Designing a nanobody against a bacterial beta-xylanase

The surface this binder covers on a bacterial beta-xylanase is mostly helical, with short stretches of loop, and mixes polar side chains with hydrophobic ones. The binder is a nanobody (VHH) of 118 residues. All structures and binding outcomes here come from computation, and none has been measured.

Target sequence: MNEAINEDGTLRASIWQQKLGNDYIARAFQYAHEADPDALLFYNDYGNEYSAVKREAILALVNGLKSRGIPINGIGLQMHTRYNQSDANLAIAINSAAQTGLKVHIAELDIAVNPDNNQSLTFTSSLAQQQAEKYKFIVKTYNAIPKAQQFGITTWNLTDGDTWITGEYSRPDWPLPFDSNYKRKAAYQGILEGLK

Starting design: QVQLVETGGGLVQAGGSLRLSCATSGFTVSTANGGWYRQAPGKERELVASIFVGGTKVYADSVKGRFTISRDNAKNTISLEMNSLKPDDTAVYYCNIIDVSDTGFSNWGQGTQVTVSS

The predicted pose of the binder on its target:
């Protein structure tokens, strides 16, 4: 299940909600489990690290499903985030997910360095170091949650040349661990250090 | 970061009871999510129980029905009542507390040892 919660913490309007009622998420998990009892079923969303209202609504949703015996195995944090996101807020997002007892997936990780859409920005060594430290912090924080709950960390592609951000927002950005020439950025070393 | 103190561990016979307490002075537990974790020798840390703002409680299957997590706003604590203890419950118990309305969170403390003898 992906992105069912609005920014204000309310249930997103959809054909699914209109046809199946407000309990459609629970029914989707039940049907998926009936179709494949061995599948690991996740709720995936964005905003856990920058919206307390949305984070708490997501936690209430997944905890409510779990308490009702609905087949849910994990929570996905997309973590499309930025180099200057608060370390405390990132730790809150990751540790709050771990407190559910579900598997935790950092599912779509990238770390923007140009969130303000400066068309003249270049990828400086200062931005590279700040990005590397943010990658390190996220990975280190994730690595400290219970091992049995660590489903994995997935970056949202590999290289800056393949990022969705430049197409979606029409801006220069360098959010990924490899540059457009497939060379390691400081971010790659930050990930490696966070794993230690 | 906020400091916290885990207390209430000790040695107890199988079938006995203990009450763990997690206290903080950095923020109020009424606006916090709290969790108890444990790590036995040679095993990975695991979630034991959580309590969320709004009162939702989560338990590991291995402790459900035996352990109760609770919040005491007056004492500013999150507690784990452990009944019908088994030797397999022997571990160091850790808590963490996360303020959902603020950027405050606690690091892992030293924990409190629980030892259940047969």
């Amino acid at each position: 299940m992906n992105e069912a919660i609005n920014e204000d913490g309310t249930l997103r309007a959809s054909i699914w909600q209109q046809k199946l009622g407000n309990d459609y998420i629970a029914r989707a998990f039940q049907y998926a489990h009936e179709a494949d009892p061995d599948a690991l079923l996740f709720y995936n969303d964005y905003g856990n690290e920058y919206s307390a209202v949305k984070r708490e609504a997501i936690l209430a949703l997944v905890n409510g499903l779990k308490s009702r015996g609905i087949p849910i195995n994990g929570i996905g944090l997309q973590m499309h985030t930025r180099y200057n996101q608060s370390d405390a807020n990132l730790a809150i997002a990751i540790n709050s997910a771990a407190q559910t007892g579900l598997k935790v997936h950092i599912a779509e990780l990238d770390i923007a360095v140009n969130p303000d859409n400066n068309q003249s920005l270049t990828f400086t060594s200062s931005l590279a170091q700040q990005q590397a430290e943010k990658y390190k912090f996220i990975v280190k924080t994730y690595n400290a949650i219970p091992k049995a709950q660590q489903f994995g960390i997935t970056t949202w592609n590999l290289t800056d040349g393949d990022t969705w951000i430049t197409g979606e927002y029409s801006r220069p950005d360098w959010p990924l661990p490899f540059d457009s020439n497939y060379k390691r950025k400081a971010a790659y070393q930050g990930i490696l250090e966070g794993l230690k | 970061q906020v400091q916290l103190v885990e207390t209430g561990g000790g040695l107890v016979q199988a079938g006995g009871s203990l009450r763990l307490s997690c206290a903080t002075s950095g923020f109020t537990v009424s606006t916090a999510n709290g969790g108890w974790y444990r790590q036995a020798p040679g095993k990975e840390r695991e979630l034991v129980a959580s309590i969320f703002v709004g009162g939702t409680k989560v338990y590991a299957d291995s402790v459900k029905g035996r352990f109760t997590i609770s919040r005491d706003n007056a004492k500013n604590t999150i507690s784990l009542e452990m009944n019908s203890l088994k030797p397999d419950d022997t571990a160091v118990y850790y808590c963490n507390i996360i303020d959902v309305s603020d950027t405050g969170f606690s690091n892992w403390g030293q924990g409190t040892q629980v030892t259940v003898s047969s």

Residues are numbered sequentially along each chain, not by an antibody scheme. Mutations are always in the binder. Each mutant is made from, and compared with, the best design so far, called the working design.

1. Problem: In CDR3, Val100 rests on target Glu56 and hydrogen-bonds through its backbone to target Arg55, while Phe105 lies against target Ala88 and Ala91. Does p.Val100Tyr/p.Phe105Lys hurt predicted binding? Solution: Yes, badly. The mutant has no reliable docked position. Added bulk at 100 or a charge beside the alanines could be responsible.

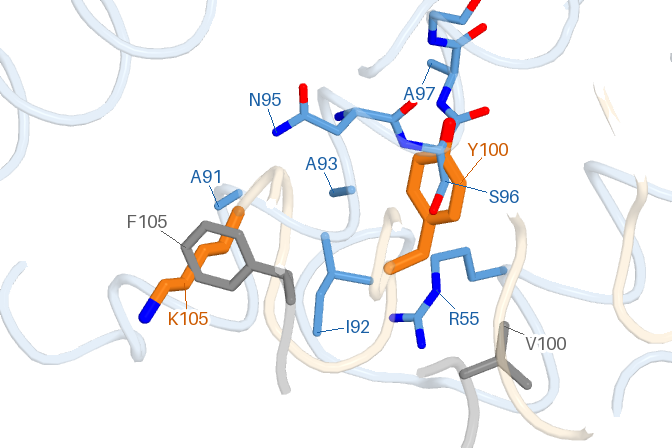
The p.Val100Tyr/p.Phe105Lys mutant is overlaid on the earlier pose near target Arg55, Ala91 and Ile92, with old side chains gray, new ones orange and target residues blue. These views use one predicted model apiece and draw its polar contacts as dashes; the text counts only contacts that most of the models share.

2. Problem: Gly35 in CDR1 grazes target Gln99, and Phe52 in CDR2 covers target Leu59, Asn63, Gln99 and Thr100. Is p.Gly35Pro/p.Phe52Ser a stronger predicted binder than the working design? Solution: No, far weaker, with no dependable pose. Proline may distort the backbone, and serine gives up an aromatic surface, but their effects cannot be separated here.

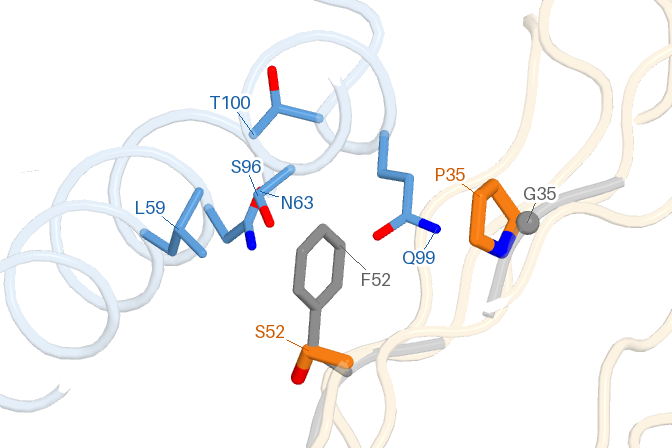
The p.Gly35Pro/p.Phe52Ser mutant is overlaid on the earlier pose beside target Leu59, Asn63 and Gln99.

3. Problem: Asn33 in CDR1 lightly brushes target Glu56, Leu59, Ser96 and Gln99. Ile98 in CDR3 nestles against target Ile92, Asn95, Ser96 and Gln99. Is p.Asn33Met/p.Ile98Phe predicted to be the better binder? Solution: No, much worse, and its placement is uncertain. Both mutations add bulk facing the same helix, so crowding is plausible.

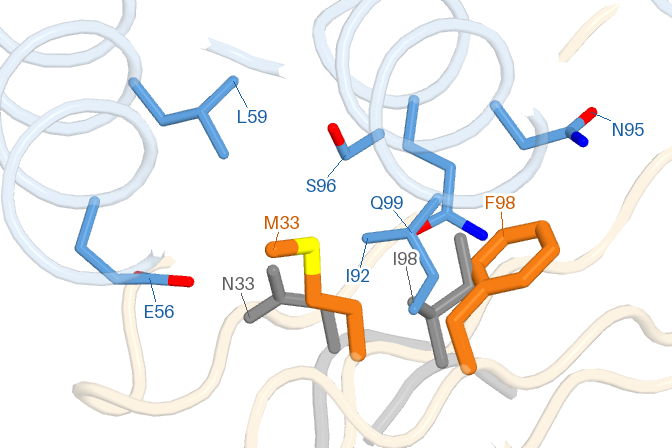
The p.Asn33Met/p.Ile98Phe mutations appear with target Glu56, Ile92, Ser96 and Gln99.

4. Problem: Ser50 in CDR2 sits against target Gln99 and hydrogen-bonds to its backbone, while Ile98 meets the same helix. Consider p.Ser50Ile/p.Ile98Ser. Does it raise, lower or preserve predicted binding? Solution: It lowers it sharply, leaving no credible pose. Losing either the hydroxyl at 50 or the hydrophobic packing at 98 could explain this.

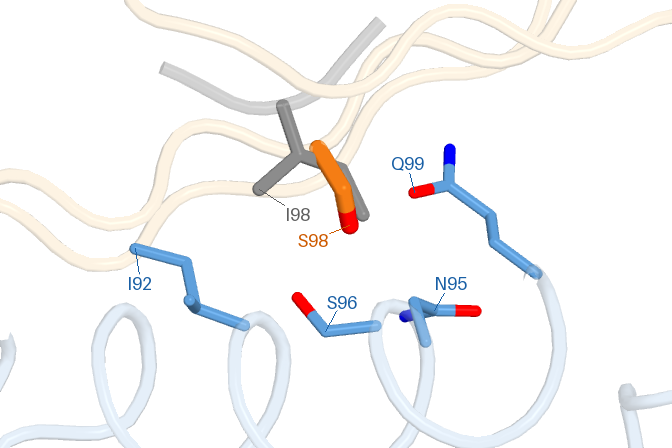
The p.Ile98Ser mutation is overlaid on the earlier pose near target Ile92, Asn95 and Gln99.

5. Problem: Gly35 has only a glancing contact with target Gln99. If we introduce p.Gly35His, does predicted binding go down? Solution: Yes, it drops steeply, and no convincing complex forms. Both this ring and the earlier proline probably demand room or backbone geometry that the position cannot offer.

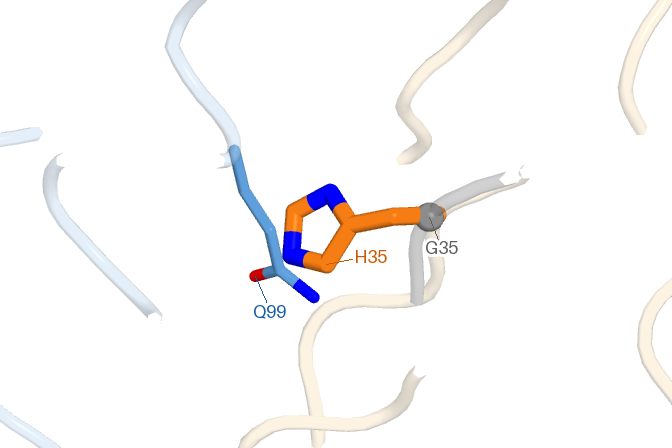
The p.Gly35His mutation is overlaid on the earlier pose beside target Gln99.

6. Problem: Asn33 lies loosely among target Glu56, Leu59, Ser96 and Gln99. Does p.Asn33His hurt predicted binding? Solution: No, it is essentially unchanged, and the working design stays. His33 hydrogen-bonds to target Glu56 and the pose shifts, bringing binder Val58 against target Asn63 and Lys66, and binder Phe105 against target Asn95. Binder Leu47 and Asn96 lose their contacts with target Gln99, and binder Val100 its bond to target Arg55. Gains and losses appear to cancel.

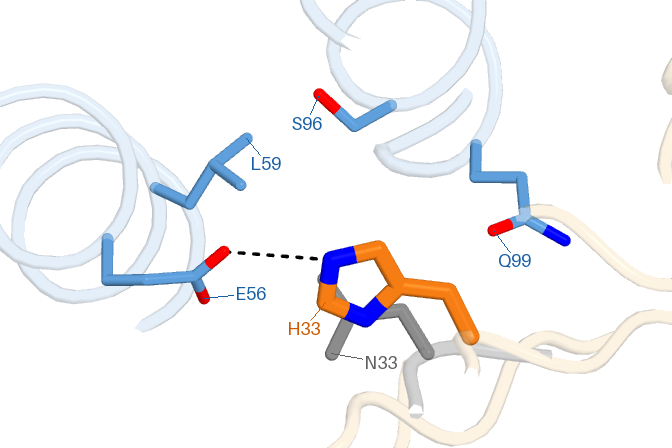
The p.Asn33His mutation appears with target Glu56, Leu59, Ser96 and Gln99.

7. Problem: Binder Asn96, in CDR3, hydrogen-bonds to target Gln99. Is p.Asn96Tyr a stronger predicted binder than the working design? Solution: No, weaker. The tyrosine instead lies against target Asn95 and hydrogen-bonds to it, while binder Val100 loses its bond to target Arg55. The new partner apparently does not repay these losses.

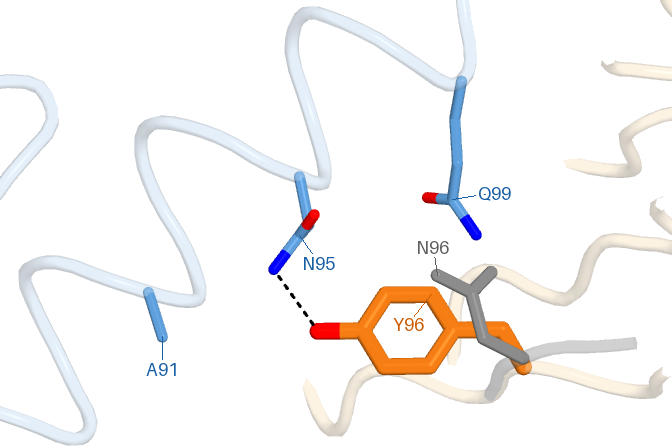
The p.Asn96Tyr mutation appears with target Ala91, Asn95 and Gln99.

8. Problem: Ile98 contacts target Ile92, Asn95, Ser96 and Gln99, whereas Thr103, also in CDR3, has no consistent partner. Is p.Ile98Ala/p.Thr103Ile predicted to be the better binder? Solution: No, far worse, with no settled pose. Lost packing at 98 is a likely cause, though the change at 103 may contribute.

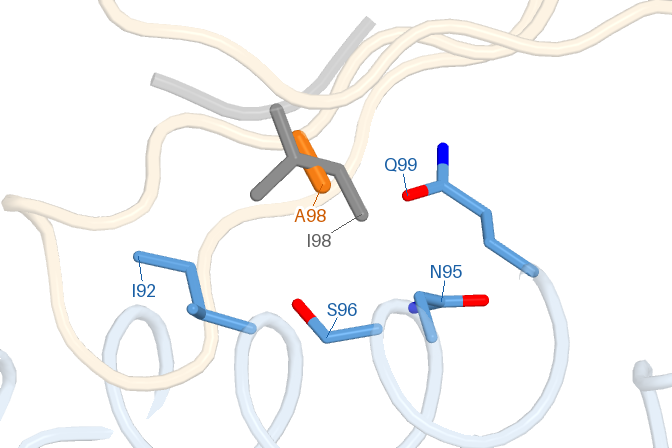
The p.Ile98Ala mutation is overlaid on the earlier pose near target Ile92, Asn95 and Gln99.

9. Problem: Ser50 bonds to the backbone of target Gln99, and Phe105 covers target Ala88 and Ala91. Consider p.Ser50Glu/p.Phe105Trp. Does it raise, lower or preserve predicted binding? Solution: It lowers it greatly, and docking becomes unreliable. A carboxylate may be hard to bury at 50, or tryptophan may be too large at 105.

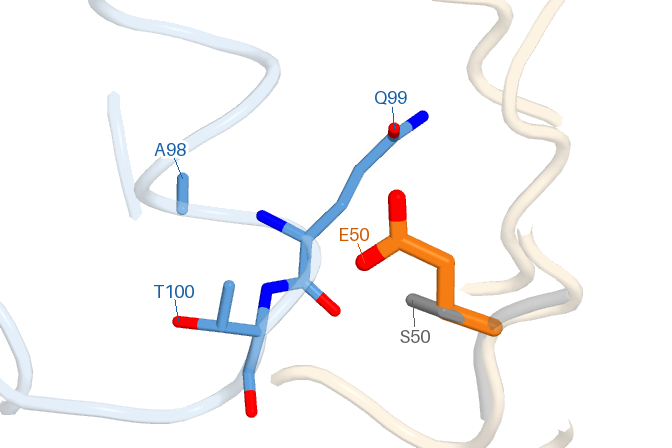
The p.Ser50Glu mutation is overlaid on the earlier pose beside target Ala98, Gln99 and Thr100.

10. Problem: Ile98 lies along the target helix from Ile92 to Gln99. If we introduce p.Ile98Tyr alone, does predicted binding go down? Solution: Yes, drastically, and no trustworthy pose remains. Mutants with smaller residues here also fare poorly, suggesting that this patch needs a medium-sized hydrophobic side chain.

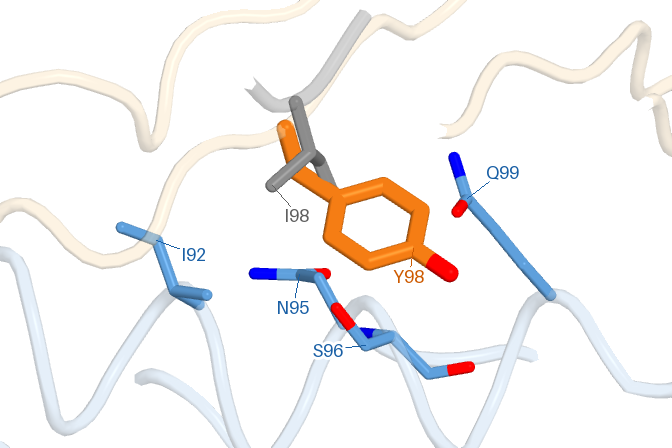
The p.Ile98Tyr mutation is overlaid on the earlier pose near target Ile92, Ser96 and Gln99.

11. Problem: In CDR1, Asn33 skims target Glu56, Leu59, Ser96 and Gln99, and Gly34 just reaches target Gln99. Does p.Asn33Leu/p.Gly34Ser hurt predicted binding? Solution: Yes, severely, with no clear placement on the target. Leucine lacks the side-chain hydrogen bonding of asparagine and histidine, while serine may crowd position 34. Either could matter.

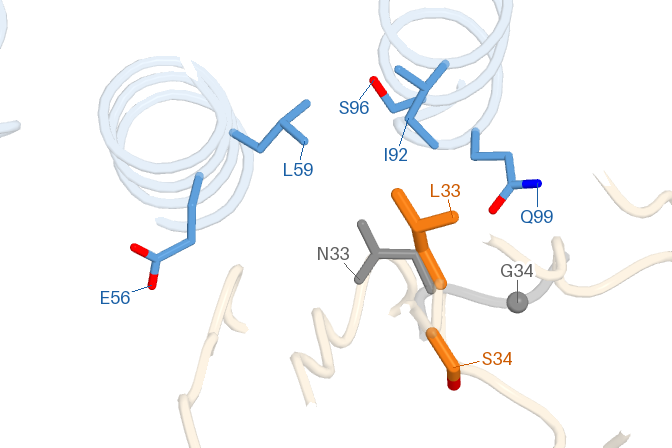
The p.Asn33Leu/p.Gly34Ser mutations appear with target Glu56, Leu59, Ser96 and Gln99.

12. Problem: Val58 in CDR2 makes faint contact with target Asn63, Lys66, Gln99 and Thr100. Is p.Val58Gly a stronger predicted binder than the working design? Solution: Yes, much stronger, and it becomes the working design. Gly58 only brushes target Asn63, but the pose shifts. Binder Asn33 now hydrogen-bonds to target Ser96, and framework Tyr37 to target Gln149 and the backbone of target Ala98. Binder Glu44, Ser50 and Phe52 lose packing against target Lys147, Gln99 and Asn63, respectively. Removing the side chain probably lets the binder settle into a better orientation.

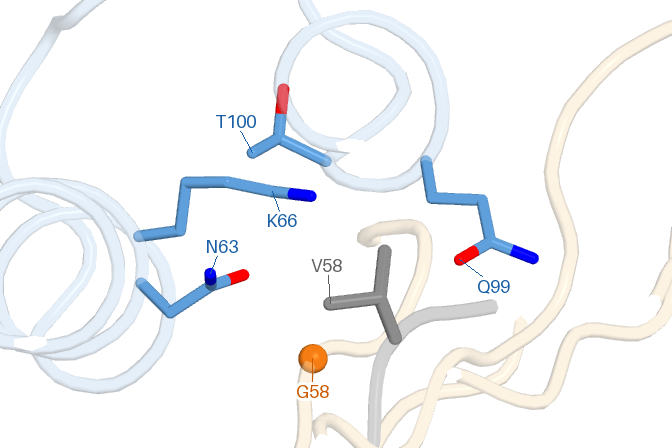
The p.Val58Gly mutation appears with target Asn63, Lys66, Gln99 and Thr100.

13. Problem: Ala32 in CDR1 has no lasting contact with the target. Is p.Ala32Ser predicted to be the better binder? Solution: No, worse. Serine finds no steady partner either, so the contacts do not explain the decline.

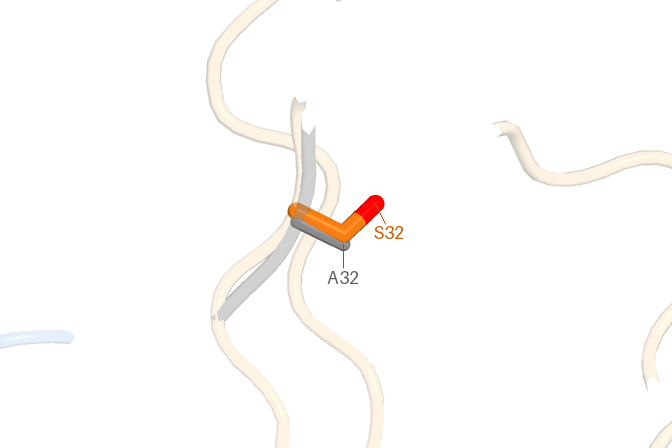
The p.Ala32Ser mutation is shown with no target residue close enough to draw.

14. Problem: In CDR2, Phe52 now rests on target Leu59, Gln99 and Thr100, and binder Tyr59 grazes target Lys66. Consider p.Phe52Ser/p.Tyr59Met. Does it raise, lower or preserve predicted binding? Solution: It raises it, and both mutations enter the working design. Ser52 hydrogen-bonds to target Glu56, while Met59 remains marginal beside target Lys66. Binder Thr56 also bonds to target Glu56 and lies against target Leu59, and framework Lys64 meets target Ser67. Small hydroxyl residues plausibly suit the glutamate, but neither mutation can take sole credit. The same serine fares badly in mutant 2, perhaps because of the accompanying proline or the earlier pose.

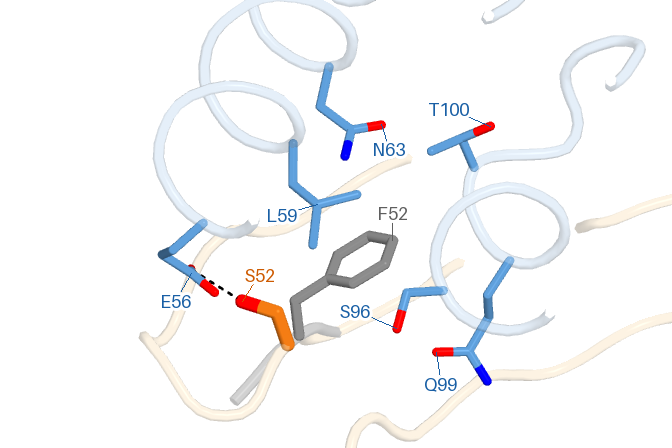
The p.Phe52Ser mutation appears with target Glu56, Leu59 and Gln99.

15. Problem: Asn33 hydrogen-bonds to target Ser96, and Met59 lightly touches target Lys66. If we introduce p.Asn33Phe/p.Met59Tyr, does predicted binding go down? Solution: Yes, a long way, with no reliable pose. Tyrosine is accommodated at 59 in earlier designs, so suspicion falls on the bulky, nonpolar Phe33, although this mutant does not isolate it.

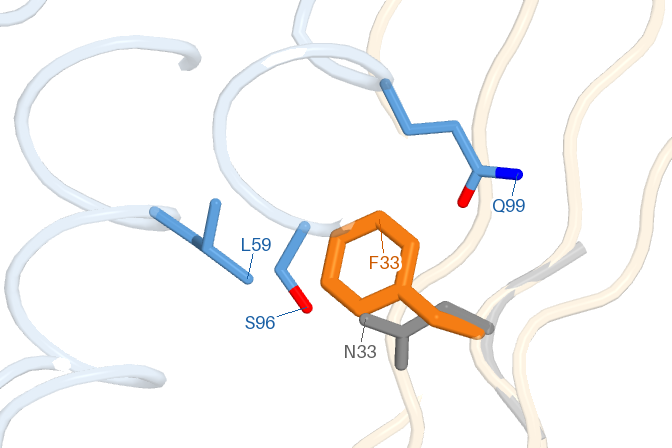
The p.Asn33Phe mutation is overlaid on the earlier pose near target Leu59, Ser96 and Gln99.

16. Problem: In the present working design, Ile98 leans on target Asn95 and Gln99. Does p.Ile98Tyr hurt predicted binding in this setting? Solution: Yes, heavily, and the docking is again uncertain. The shifted interface seems to have no more room for a ring than the original.

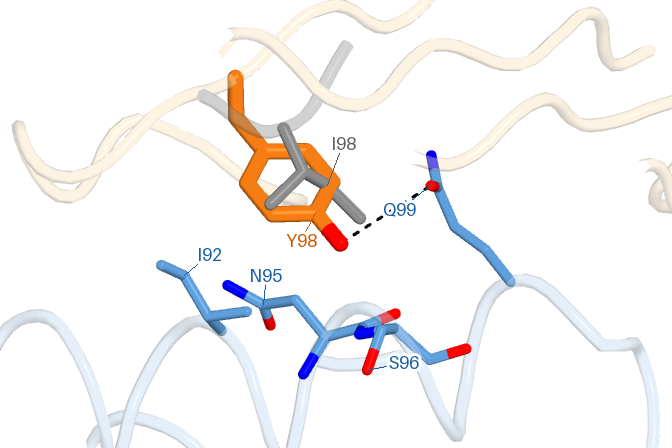
The p.Ile98Tyr mutation appears with target Ile92, Asn95, Ser96 and Gln99.

17. Problem: Ile98 supplies a branched hydrocarbon surface to target Asn95 and Gln99. Is p.Ile98Ala a stronger predicted binder than the working design? Solution: No, far weaker, without a dependable pose. Shortening this side chain is enough by itself, probably because it leaves a gap against the helix.

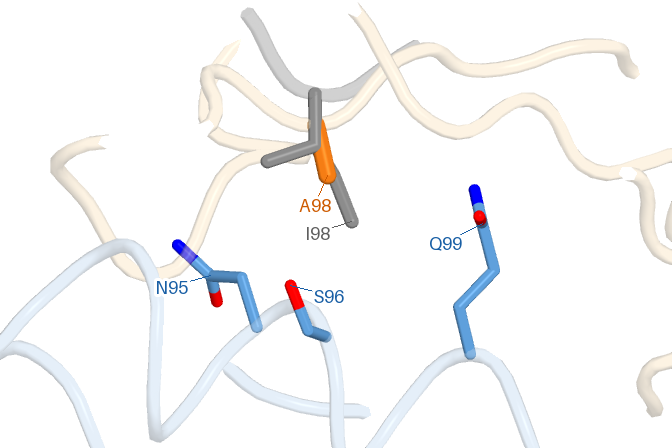
The p.Ile98Ala mutation is overlaid on the earlier pose near target Asn95, Ser96 and Gln99.

18. Problem: Gly58 sits just within reach of target Asn63. Is p.Gly58Ser predicted to be the better binder? Solution: No, much worse. Ser58 hydrogen-bonds to target Lys66, but the pose shifts. Binder Glu44 regains target Lys147 and binder Ile98 regains target Ile92 and Ser96, as in the starting design. Binder Asn33 and Tyr37 lose the hydrogen bonds they gain in mutant 12. Even a small side chain here seems to obstruct the favored orientation.

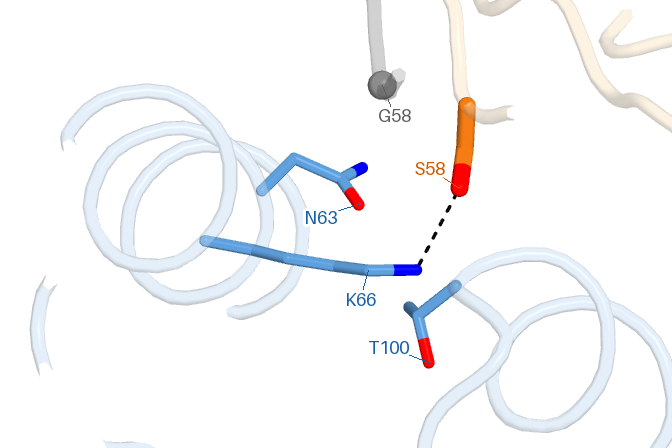
The p.Gly58Ser mutation appears with target Asn63, Lys66 and Thr100.

The best design overall is mutant 14, which carries p.Phe52Ser/p.Val58Gly/p.Tyr59Met. It is predicted to bind far better than the starting design, and its modelled interface is confident.

Final design: QVQLVETGGGLVQAGGSLRLSCATSGFTVSTANGGWYRQAPGKERELVASISVGGTKGMADSVKGRFTISRDNAKNTISLEMNSLKPDDTAVYYCNIIDVSDTGFSNWGQGTQVTVSS

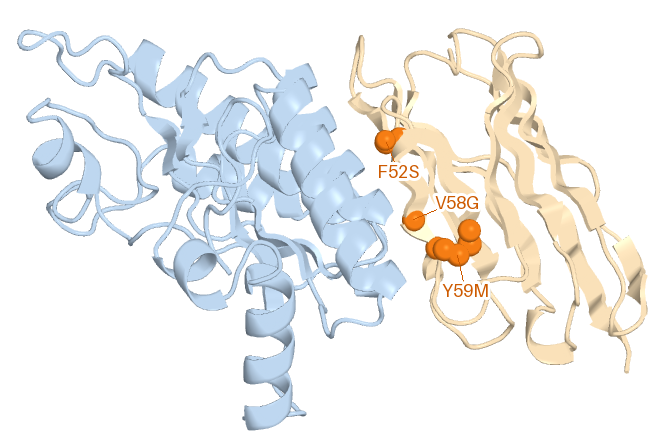
The whole final complex shows the target in pale blue and the binder in pale orange, with side chains that differ from the start as orange spheres.

The predictions favor a close fit around target Gln99, which binder Leu47, Ser50, Asn96 and Ile98 all meet. They favor isoleucine at 98 over larger or smaller residues, and asparagine over tyrosine at 96. They also favor a polar residue at 33, where asparagine bonds to target Ser96, and glycine at 58, which appears to let binder Tyr37 reach target Ala98 and Gln149. The hydroxyls of binder Ser52 and Thr56 suit target Glu56, though Ser52 is supported only in combination with Met59.

The predictions argue against rings at 35 or 98, valine or serine at 58, and serine at 32. Less directly, they discourage hydrophobic residues at 33 and larger ones at 50. A new hydrogen bond is no guarantee of stronger predicted binding when it costs contacts elsewhere.